Engineer: The starting design is an antibody Fv against an acyl carrier protein from Alphaproteobacteria.

The target reads: MNDITAEVRDIIVFHLGVPEAKITHDARFKDDLGADSLDLVEIVMTCEERFDLEIPTKAAVTLATVGDVVRYIETRQAEPAAPAKSVAVRRPRLSFG

The Fv reads: VH: DVQLQESGPSLVKPSQTLSLTCSVTGDSVGNNLWSWIRKFPGNRLEYMGYVRPDGSAYYNPSLKSRISITRDTSKNQYYLDLNSVTTEDTATYYCANSNLQYWGQGTLVTVSA VL: DIVLTQSPATLSVTPGNSVSLSCRASQSVNTILHWYQQKSHESPRLLIKAASVLMSGIPSRFSGSGSGTDFTLSINSVETEDFGMYFCQQPISLPLTFGGGTKLEIK

Co-folded model of the target and the binder:
Amino acid sequence: MNDITAEVRDIIVFHLGVPEAKITHDARFKDDLGADSLDLVEIVMTCEERFDLEIPTKAAVTLATVGDVVRYIETRQAEPAAPAKSVAVRRPRLSFG
Amino acid sequence: DVQLQESGPSLVKPSQTLSLTCSVTGDSVGNNLWSWIRKFPGNRLEYMGYVRPDGSAYYNPSLKSRISITRDTSKNQYYLDLNSVTTEDTATYYCANSNLQYWGQGTLVTVSA
Amino acid sequence: DIVLTQSPATLSVTPGNSVSLSCRASQSVNTILHWYQQKSHESPRLLIKAASVLMSGIPSRFSGSGSGTDFTLSINSVETEDFGMYFCQQPISLPLTFGGGTKLEIK
Repeated sequence: MNDITAEVRDIIVFHLGVPEAKITHDARFKDDLGADSLDLVEIVMTCEERFDLEIPTKAAVTLATVGDVVRYIETRQAEPAAPAKSVAVRRPRLSFG
Repeated sequence: DVQLQESGPSLVKPSQTLSLTCSVTGDSVGNNLWSWIRKFPGNRLEYMGYVRPDGSAYYNPSLKSRISITRDTSKNQYYLDLNSVTTEDTATYYCANSNLQYWGQGTLVTVSA
Repeated sequence: DIVLTQSPATLSVTPGNSVSLSCRASQSVNTILHWYQQKSHESPRLLIKAASVLMSGIPSRFSGSGSGTDFTLSINSVETEDFGMYFCQQPISLPLTFGGGTKLEIK
């Protein structure tokens, strides 16, 4: 179990009080773990704080399972940091629209 | 529902280790995060830390390396050890569940020579 | 650490009157702020979770409001049993932190 999965599990146990054994990758927050919408907000905000990342409301509504949250965090942490080389001259582009 | 009860000495001498036990009924210590909180004279509350189901813990940085929180799932108990105490550690100590909904009754520990 | 600043430190009130207690957070906690009551010789009791959700068994004269950084606990028509300490608490950042408290006392 990687550090992200372990930490997400802690956050869920902390906020929901459910047995750790129920917190499987496929567990659904509402149907399997008994979370209501306020619980999910608390869990998402805690993840943002603990992992120093943003989970916009649009993304948050797609996170139905524990695995969804872990995958989101893993994806965000695997992205390259905003590079210092972005100080390179701006590139004027007609964005694809 | 969940019940918690603190036990341990009410008087500890400076430089000694303060050791407390929390006995839990209505839930398993192996299921949850379990917290210690203390209240100083003057009503300031300080969150001390928690122990995880796997036995590892989180500690408030303000307590540095003086604190240890452990658990024994076979006894359904968890513990606070606070090393090298001074009179400034005099407080009422509470155990609580993770979301701080269920609290023990609290135990006053006085640190005095 | 997220600092929670409560005001006033002491609030004197005649039973039957209404009061409001303030809690201000050093950074946004959205609506995720809890209120506790602690009477003499008792452990803290959770009154309101998530700024405004009244816990089961708490009298309806208690209510909460606010979001972001500014939060209010209101007690409509204070009763003698309401005197004691009130604390706000944030659960999203470690370490968990409490406000310094407001003492509600008889005028």

How does it sit?

Analyst: Structures and outcomes alike are computed here, not measured. Numbering is sequential along each chain; H: and L: mark the antibody's heavy and light chains, and target residues carry no prefix. The site is mostly helical. H:Leu33, H:Ser98 and L:Leu96 gather around Phe14, H:Arg52 forms a salt bridge with Asp10, and H:Asn31 and H:Pro53 reach Pro19 and Glu20. The light chain also covers Leu38 and the helix bearing Glu42, Met45, Glu49 and Arg50.

Engineer: Do valine in place of H:Asn32 and alanine in place of L:Ser93 compromise recognition of the target?

Analyst: No, predicted recognition improves, making this the best design so far. In CDR-H1, asparagine only grazes Val13 and Gly17, whereas valine packs against Val13. In CDR-L3, alanine gives up serine's hydrogen bond to Glu49, and H:Ser98 stops packing on Phe14. The nonpolar contact may outweigh those losses, but neither edit can be credited alone.

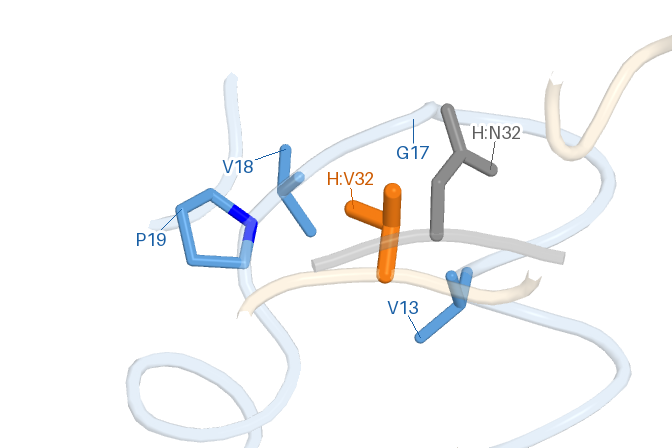
Valine in place of H:Asn32 near Val13, Gly17 and Pro19, with the old side chain gray, the new one orange and target residues blue. Dashes in these pictures mark polar contacts in a single prediction; only those that persist from model to model count as bonds in the text.

Engineer: Does the design with tyrosine in place of L:Pro91 hold on more tightly?

Analyst: Seemingly yes, by the prediction, and the edit is carried forward. This CDR-L3 position keeps its backbone hydrogen bond to Arg50 and now packs against His15, although L:Ile32 loses Met45. The longer side chain probably reaches surface that proline cannot.

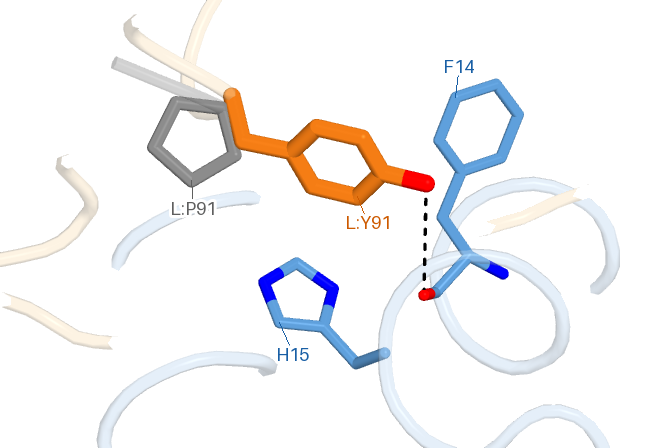
Tyrosine in place of L:Pro91, with Phe14 and His15.

Engineer: What is your verdict on tryptophan in place of H:Tyr50, valine in place of H:Pro53 and glutamate in place of L:Gln27?

Analyst: A large predicted hindrance, so they are dropped. Beforehand, H:Tyr50 hydrogen-bonds to Asp10 and touches Phe14, H:Pro53 rests on Glu20, and L:Gln27 hydrogen-bonds to Glu49. The variant has no reliable placement, so I can only speculate that tryptophan crowds the interface or glutamate repels Glu49.

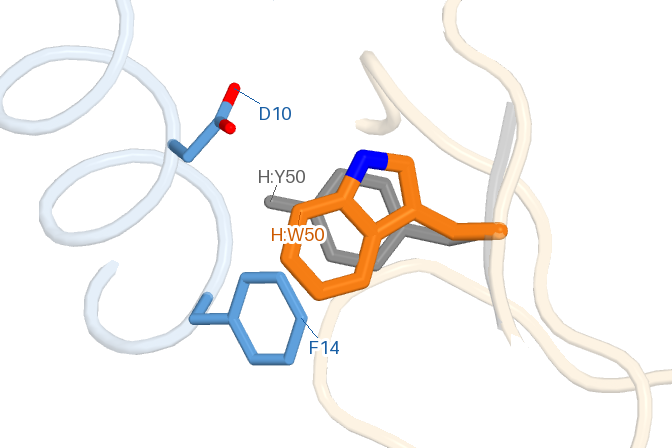
Tryptophan in place of H:Tyr50, overlaid on the earlier design's pose beside Asp10 and Phe14.

Engineer: Is recognition compromised by asparagine in place of H:Val32, histidine in place of H:Tyr50 and serine in place of H:Pro53?

Analyst: No, modelled recognition improves, and this becomes the best design so far. In CDR-H2, histidine preserves tyrosine's contacts, while serine hydrogen-bonds to Glu20 through both side chain and backbone. The restored asparagine trades Val13 for Pro19 and bonds to Glu20's backbone. H:Leu33 bonds to Glu20 too, and H:Asn31 moves from Pro19 to pair backbones with Ala21. This polar network plausibly explains the gain, helped by serine's backbone NH, which proline lacks.

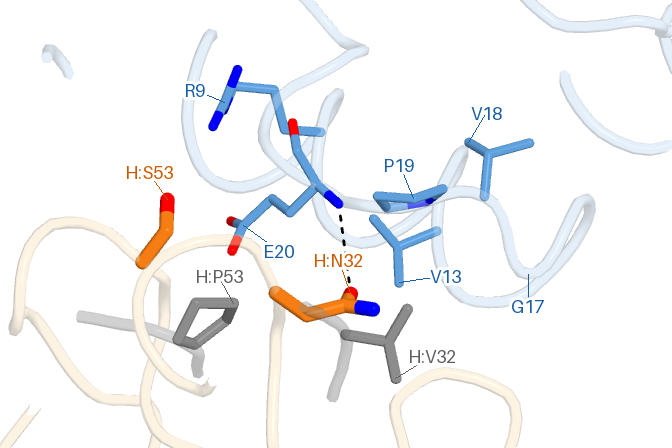
Asparagine in place of H:Val32 and serine in place of H:Pro53, near Val13, Pro19 and Glu20.

Engineer: Do threonine in place of H:Ser53 and phenylalanine in place of L:Leu94 tighten the hold?

Analyst: Seemingly not; the predicted grip stays similar, and neither is kept. Threonine's side chain hydrogen-bonds to Arg9 instead of Glu20. Phenylalanine adds Asp10 and Phe14 to leucine's contact with Arg50. However, the backbone bonds from H:Leu33 to Glu20 and L:Tyr91 to Arg50 disappear, so gains and losses may cancel.

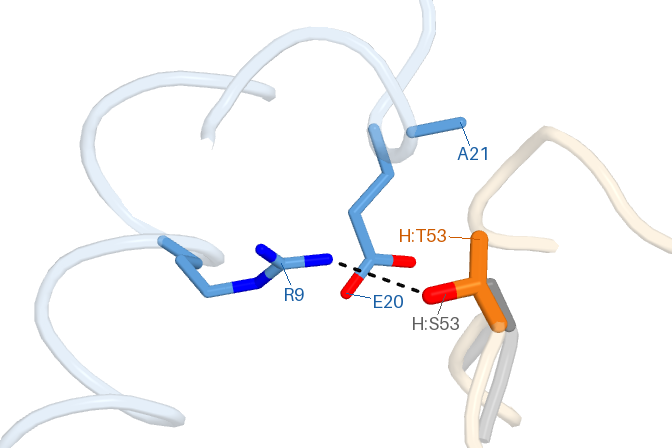
Threonine in place of H:Ser53, with Arg9, Glu20 and Ala21.

Engineer: Help, hindrance or neither: glutamate in place of H:Asp54, proline in place of L:Thr31 and phenylalanine in place of L:Tyr91?

Analyst: A predicted hindrance, so the best design so far stands. Glutamate settles against Met1, which aspartate only brushes, and phenylalanine adds Phe14 to its contacts. Proline touches Met45 but cannot supply threonine's hydrogen bond to Glu42, and H:Leu33 loses its bond to Glu20. The extra packing may not repay those polar losses.

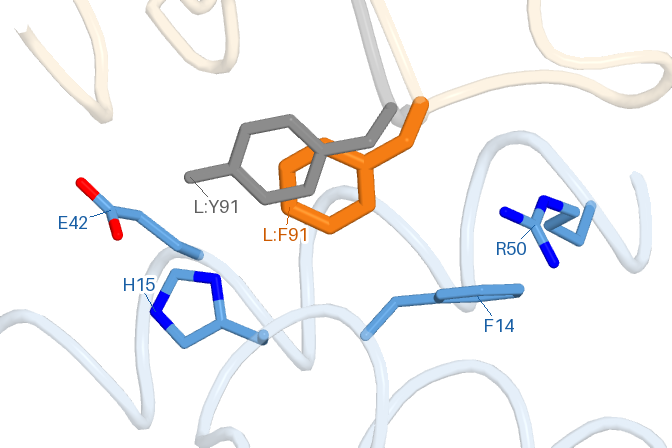
Phenylalanine in place of L:Tyr91, with Phe14, His15, Glu42 and Arg50.

Engineer: Does phenylalanine in place of H:Asn99 compromise recognition?

Analyst: No, computed recognition is essentially unaffected, and asparagine stays. Either side chain lies against Phe14 and Gly17 from CDR-H3. H:Leu100 and L:Tyr91 also pick up Phe14, but more contact with that ring evidently does not guarantee a gain.

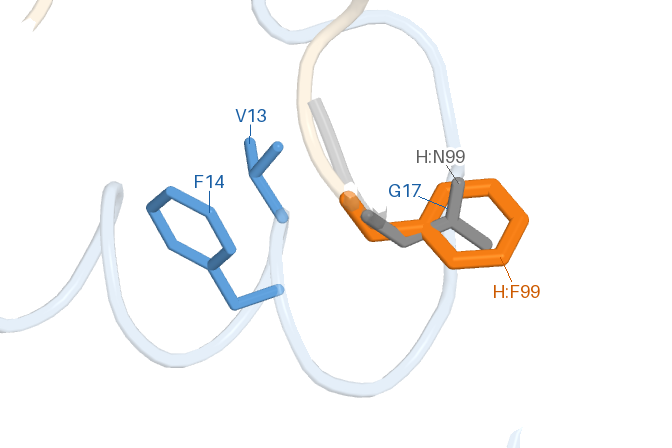
Phenylalanine in place of H:Asn99, with Val13, Phe14 and Gly17.

Engineer: Does the design with proline in place of H:Leu33 and phenylalanine in place of L:Tyr91 hold on more tightly?

Analyst: Seemingly not; its predicted grip loosens, and it is set aside. Leucine spans Asp10, Val13 and Phe14, with its backbone bonded to Glu20. Proline only rests on Val13 and Glu20. Phenylalanine spreads onto Ile11, Phe14 and Thr46, but H:His50 leaves Phe14 and L:Thr31 loses Glu42. I suspect proline's short reach and missing NH, though phenylalanine appears in both weakened designs that contain it and cannot be cleared.

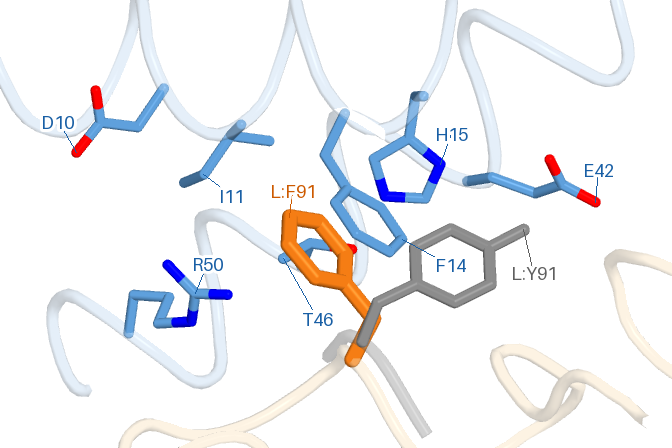
Phenylalanine in place of L:Tyr91, with Ile11, Phe14, His15 and Thr46.

Engineer: How do you judge isoleucine in place of H:Asn31, tyrosine in place of H:Leu33 and lysine in place of H:Arg52?

Analyst: A large hindrance in the prediction; none is kept. Isoleucine trades Ala21 for Pro19. Tyrosine hydrogen-bonds to Asp10 but loses the backbone bond to Glu20. Lysine retains the Asp10 salt bridge without arginine's packing on Ala6 and Asp10. H:His50 also lets go of Asp10, and H:Asn32 of Glu20, so both polar anchors look disturbed.

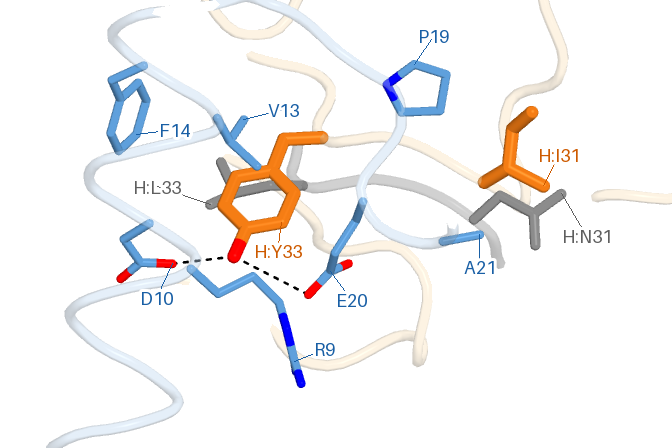
Tyrosine in place of H:Leu33 and isoleucine in place of H:Asn31, near Asp10, Phe14, Pro19 and Glu20.

Engineer: Does histidine in place of H:Asn31 compromise recognition?

Analyst: No, predicted recognition is much the same, and asparagine remains. Both residues touch Ala21 and pair their backbone with those of Glu20 and Ala21. Main-chain bonds probably leave some freedom in the side chain.

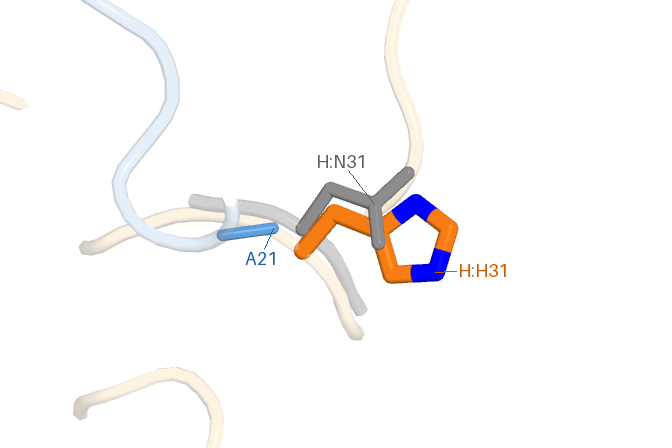
Histidine in place of H:Asn31, beside Ala21.

Engineer: Does isoleucine in place of L:Tyr91 give a tighter hold?

Analyst: Seemingly not; the modelled grip stays similar, so tyrosine stays. Isoleucine keeps His15 and the backbone bond to Arg50, and it joins H:Tyr47 and H:Leu100 in newly touching Phe14. Nonpolar bulk apparently serves here without a ring or hydroxyl.

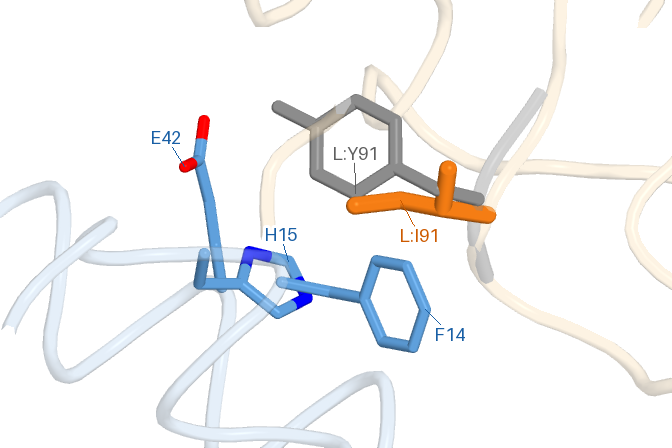
Isoleucine in place of L:Tyr91, with Phe14, His15 and Glu42.

Engineer: Your verdict on histidine in place of H:Asn31 with tyrosine in place of L:Ile32?

Analyst: A large predicted hindrance, and the pair is dropped. Histidine is neutral alone and keeps its contacts, which points to tyrosine. In CDR-L1, it touches His15 and Glu42 as isoleucine does, even adding a bond to Glu42's backbone. Yet H:Leu33 loses its Glu20 bond, H:His50 its Phe14 contact and H:Arg52 its packing on Asp10. The larger ring may shift how the whole Fv sits.

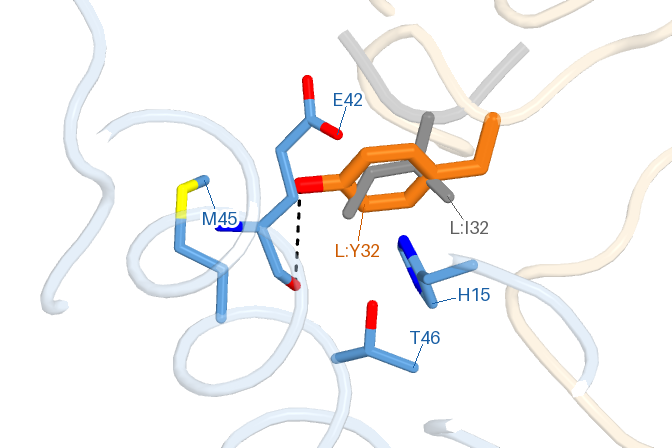
Tyrosine in place of L:Ile32, with His15, Glu42, Met45 and Thr46.

Engineer: Is recognition compromised by glutamate in place of H:Leu33, histidine in place of H:Asn99 and lysine in place of L:Tyr91?

Analyst: Yes, predicted recognition is severely compromised, and the best design so far is unchanged. Glutamate loses Phe14 and the Glu20 backbone bond, and brings negative charge close to Asp10 and Glu20. Lysine exchanges His15 for Phe14, while histidine keeps asparagine's contacts. Repulsion and charges in nonpolar surroundings are likely causes, though I cannot apportion them.

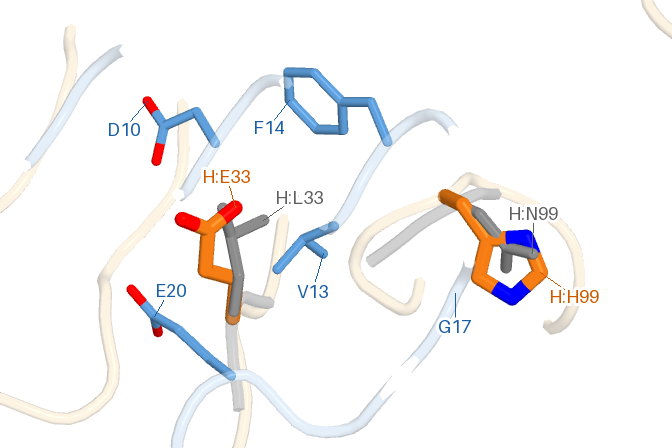
Glutamate in place of H:Leu33 and histidine in place of H:Asn99, near Asp10, Phe14, Gly17 and Glu20.

Engineer: Does the design with only lysine in place of H:Arg52 hold on more tightly?

Analyst: Seemingly not; its predicted grip loosens sharply, so arginine stays. The Asp10 salt bridge survives, but packing on Ala6 and Asp10 goes, as do the hydrogen bonds from H:His50 to Asp10 and H:Leu33 to Glu20. A new salt bridge between L:Lys49 and Asp39 does not compensate. Arginine's broad, flat guanidinium probably organizes this patch in a way charge alone cannot. This edit could also account for the earlier loss involving lysine here.

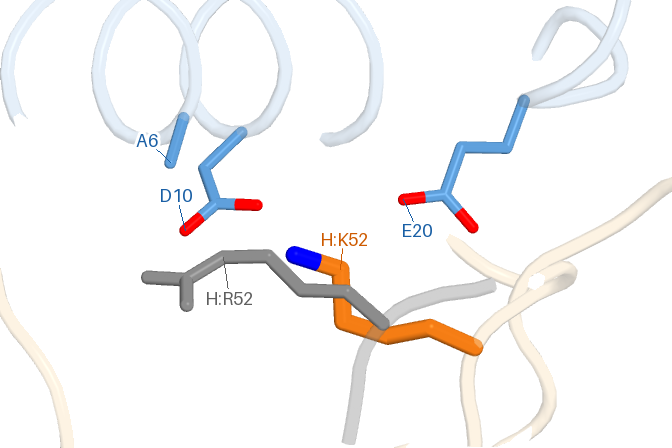
Lysine in place of H:Arg52, with Ala6, Asp10 and Glu20.

Engineer: What about proline in place of L:Asn30, aspartate in place of L:Tyr91 and arginine in place of L:Ile92: help, hindrance or neither?

Analyst: A large computed hindrance, so all are discarded. Proline loses Met45, and aspartate trades His15 for Phe14. Arginine forms a salt bridge with Glu49, which isoleucine merely touches, but positions 91 and 92 both lose their backbone bonds to Arg50. CDR-L3 may be slipping from its seat.

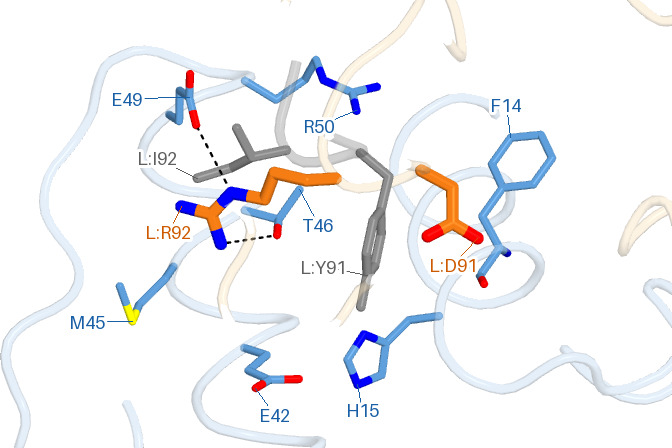
Arginine in place of L:Ile92 and aspartate in place of L:Tyr91, near Phe14, His15, Glu49 and Arg50.

Engineer: Do tyrosine in place of H:Leu33 and glutamine in place of L:Ile92 compromise recognition?

Analyst: Yes, severely in the prediction, and neither is kept. Tyrosine bonds to Asp10's backbone but loses Phe14. Glutamine replaces packing on Thr46 with hydrogen bonds to it and to Met45's backbone. Meanwhile, H:His50 leaves Phe14, L:Tyr91 leaves His15 and L:Thr31 loses Glu42. The new polar bonds seem a poor exchange for the earlier fit.

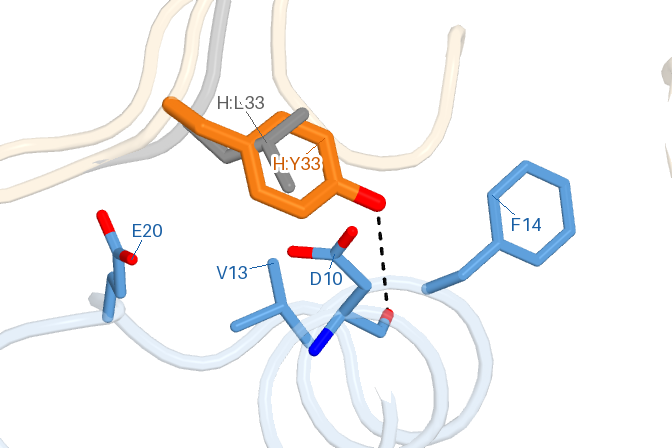
Tyrosine in place of H:Leu33, with Asp10, Val13, Phe14 and Glu20.

Engineer: Do leucine in place of L:Ile92 and isoleucine in place of L:Leu94 tighten the hold?

Analyst: Seemingly yes, by the prediction, and both are kept. Position 92 still packs on Thr46 and Glu49 with its backbone bonded to Arg50, and position 94 still lies against Arg50. L:Tyr91 gains Phe14 and L:Ala93 gains Glu49, while L:Gln27 loses its Glu49 bond. Altered branching may seat the loop better, but the contacts do not clearly explain the gain.

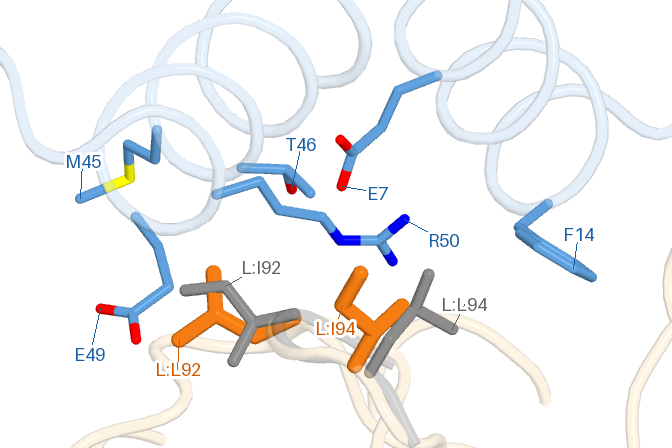
Leucine in place of L:Ile92 and isoleucine in place of L:Leu94, near Phe14, Thr46, Glu49 and Arg50.

Engineer: Which design comes out best overall?

Analyst: That last one, with a confidently modelled interface and far better predicted binding than the start. It carries H:His50, H:Ser53, L:Tyr91, L:Leu92, L:Ala93 and L:Ile94.

Its sequence is: VH: DVQLQESGPSLVKPSQTLSLTCSVTGDSVGNNLWSWIRKFPGNRLEYMGHVRSDGSAYYNPSLKSRISITRDTSKNQYYLDLNSVTTEDTATYYCANSNLQYWGQGTLVTVSA VL: DIVLTQSPATLSVTPGNSVSLSCRASQSVNTILHWYQQKSHESPRLLIKAASVLMSGIPSRFSGSGSGTDFTLSINSVETEDFGMYFCQQYLAIPLTFGGGTKLEIK

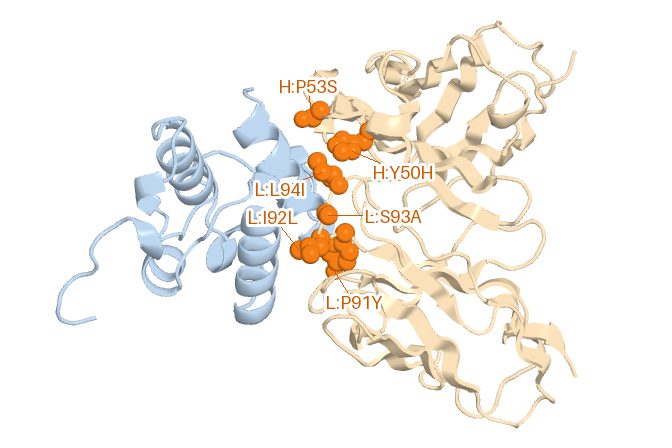
The final complex, with the target pale blue, the binder pale orange and side chains that differ from the start as orange spheres.

Engineer: So what does this target want from a binder?

Analyst: The predictions favor nonpolar packing around Val13, Phe14 and His15, flanked by polar anchors. The packing comes from H:Leu33, L:Leu96, L:Ile32 and a sizeable uncharged residue at L:91, tyrosine or isoleucine. Asp10 is best met by arginine at H:52, supported by H:His50. The Glu20 and Ala21 loop takes hydrogen bonds from the backbone of H:31 and H:33, from H:Asn32 and from a small hydroxyl residue at H:53. Along the other helix, L:Thr31 bonds to Glu42, and aliphatic residues at L:92 and L:94 suit Thr46, Glu49 and Arg50, with the CDR-L3 backbone bonded to Arg50.

The predictions argue most clearly against lysine at H:52 and, next, tyrosine at L:32. With less certainty, because those edits come in combinations, they disfavor replacing H:Leu33, putting charge at L:91 and making L:92 polar. New contacts tend not to pay when the existing anchors loosen.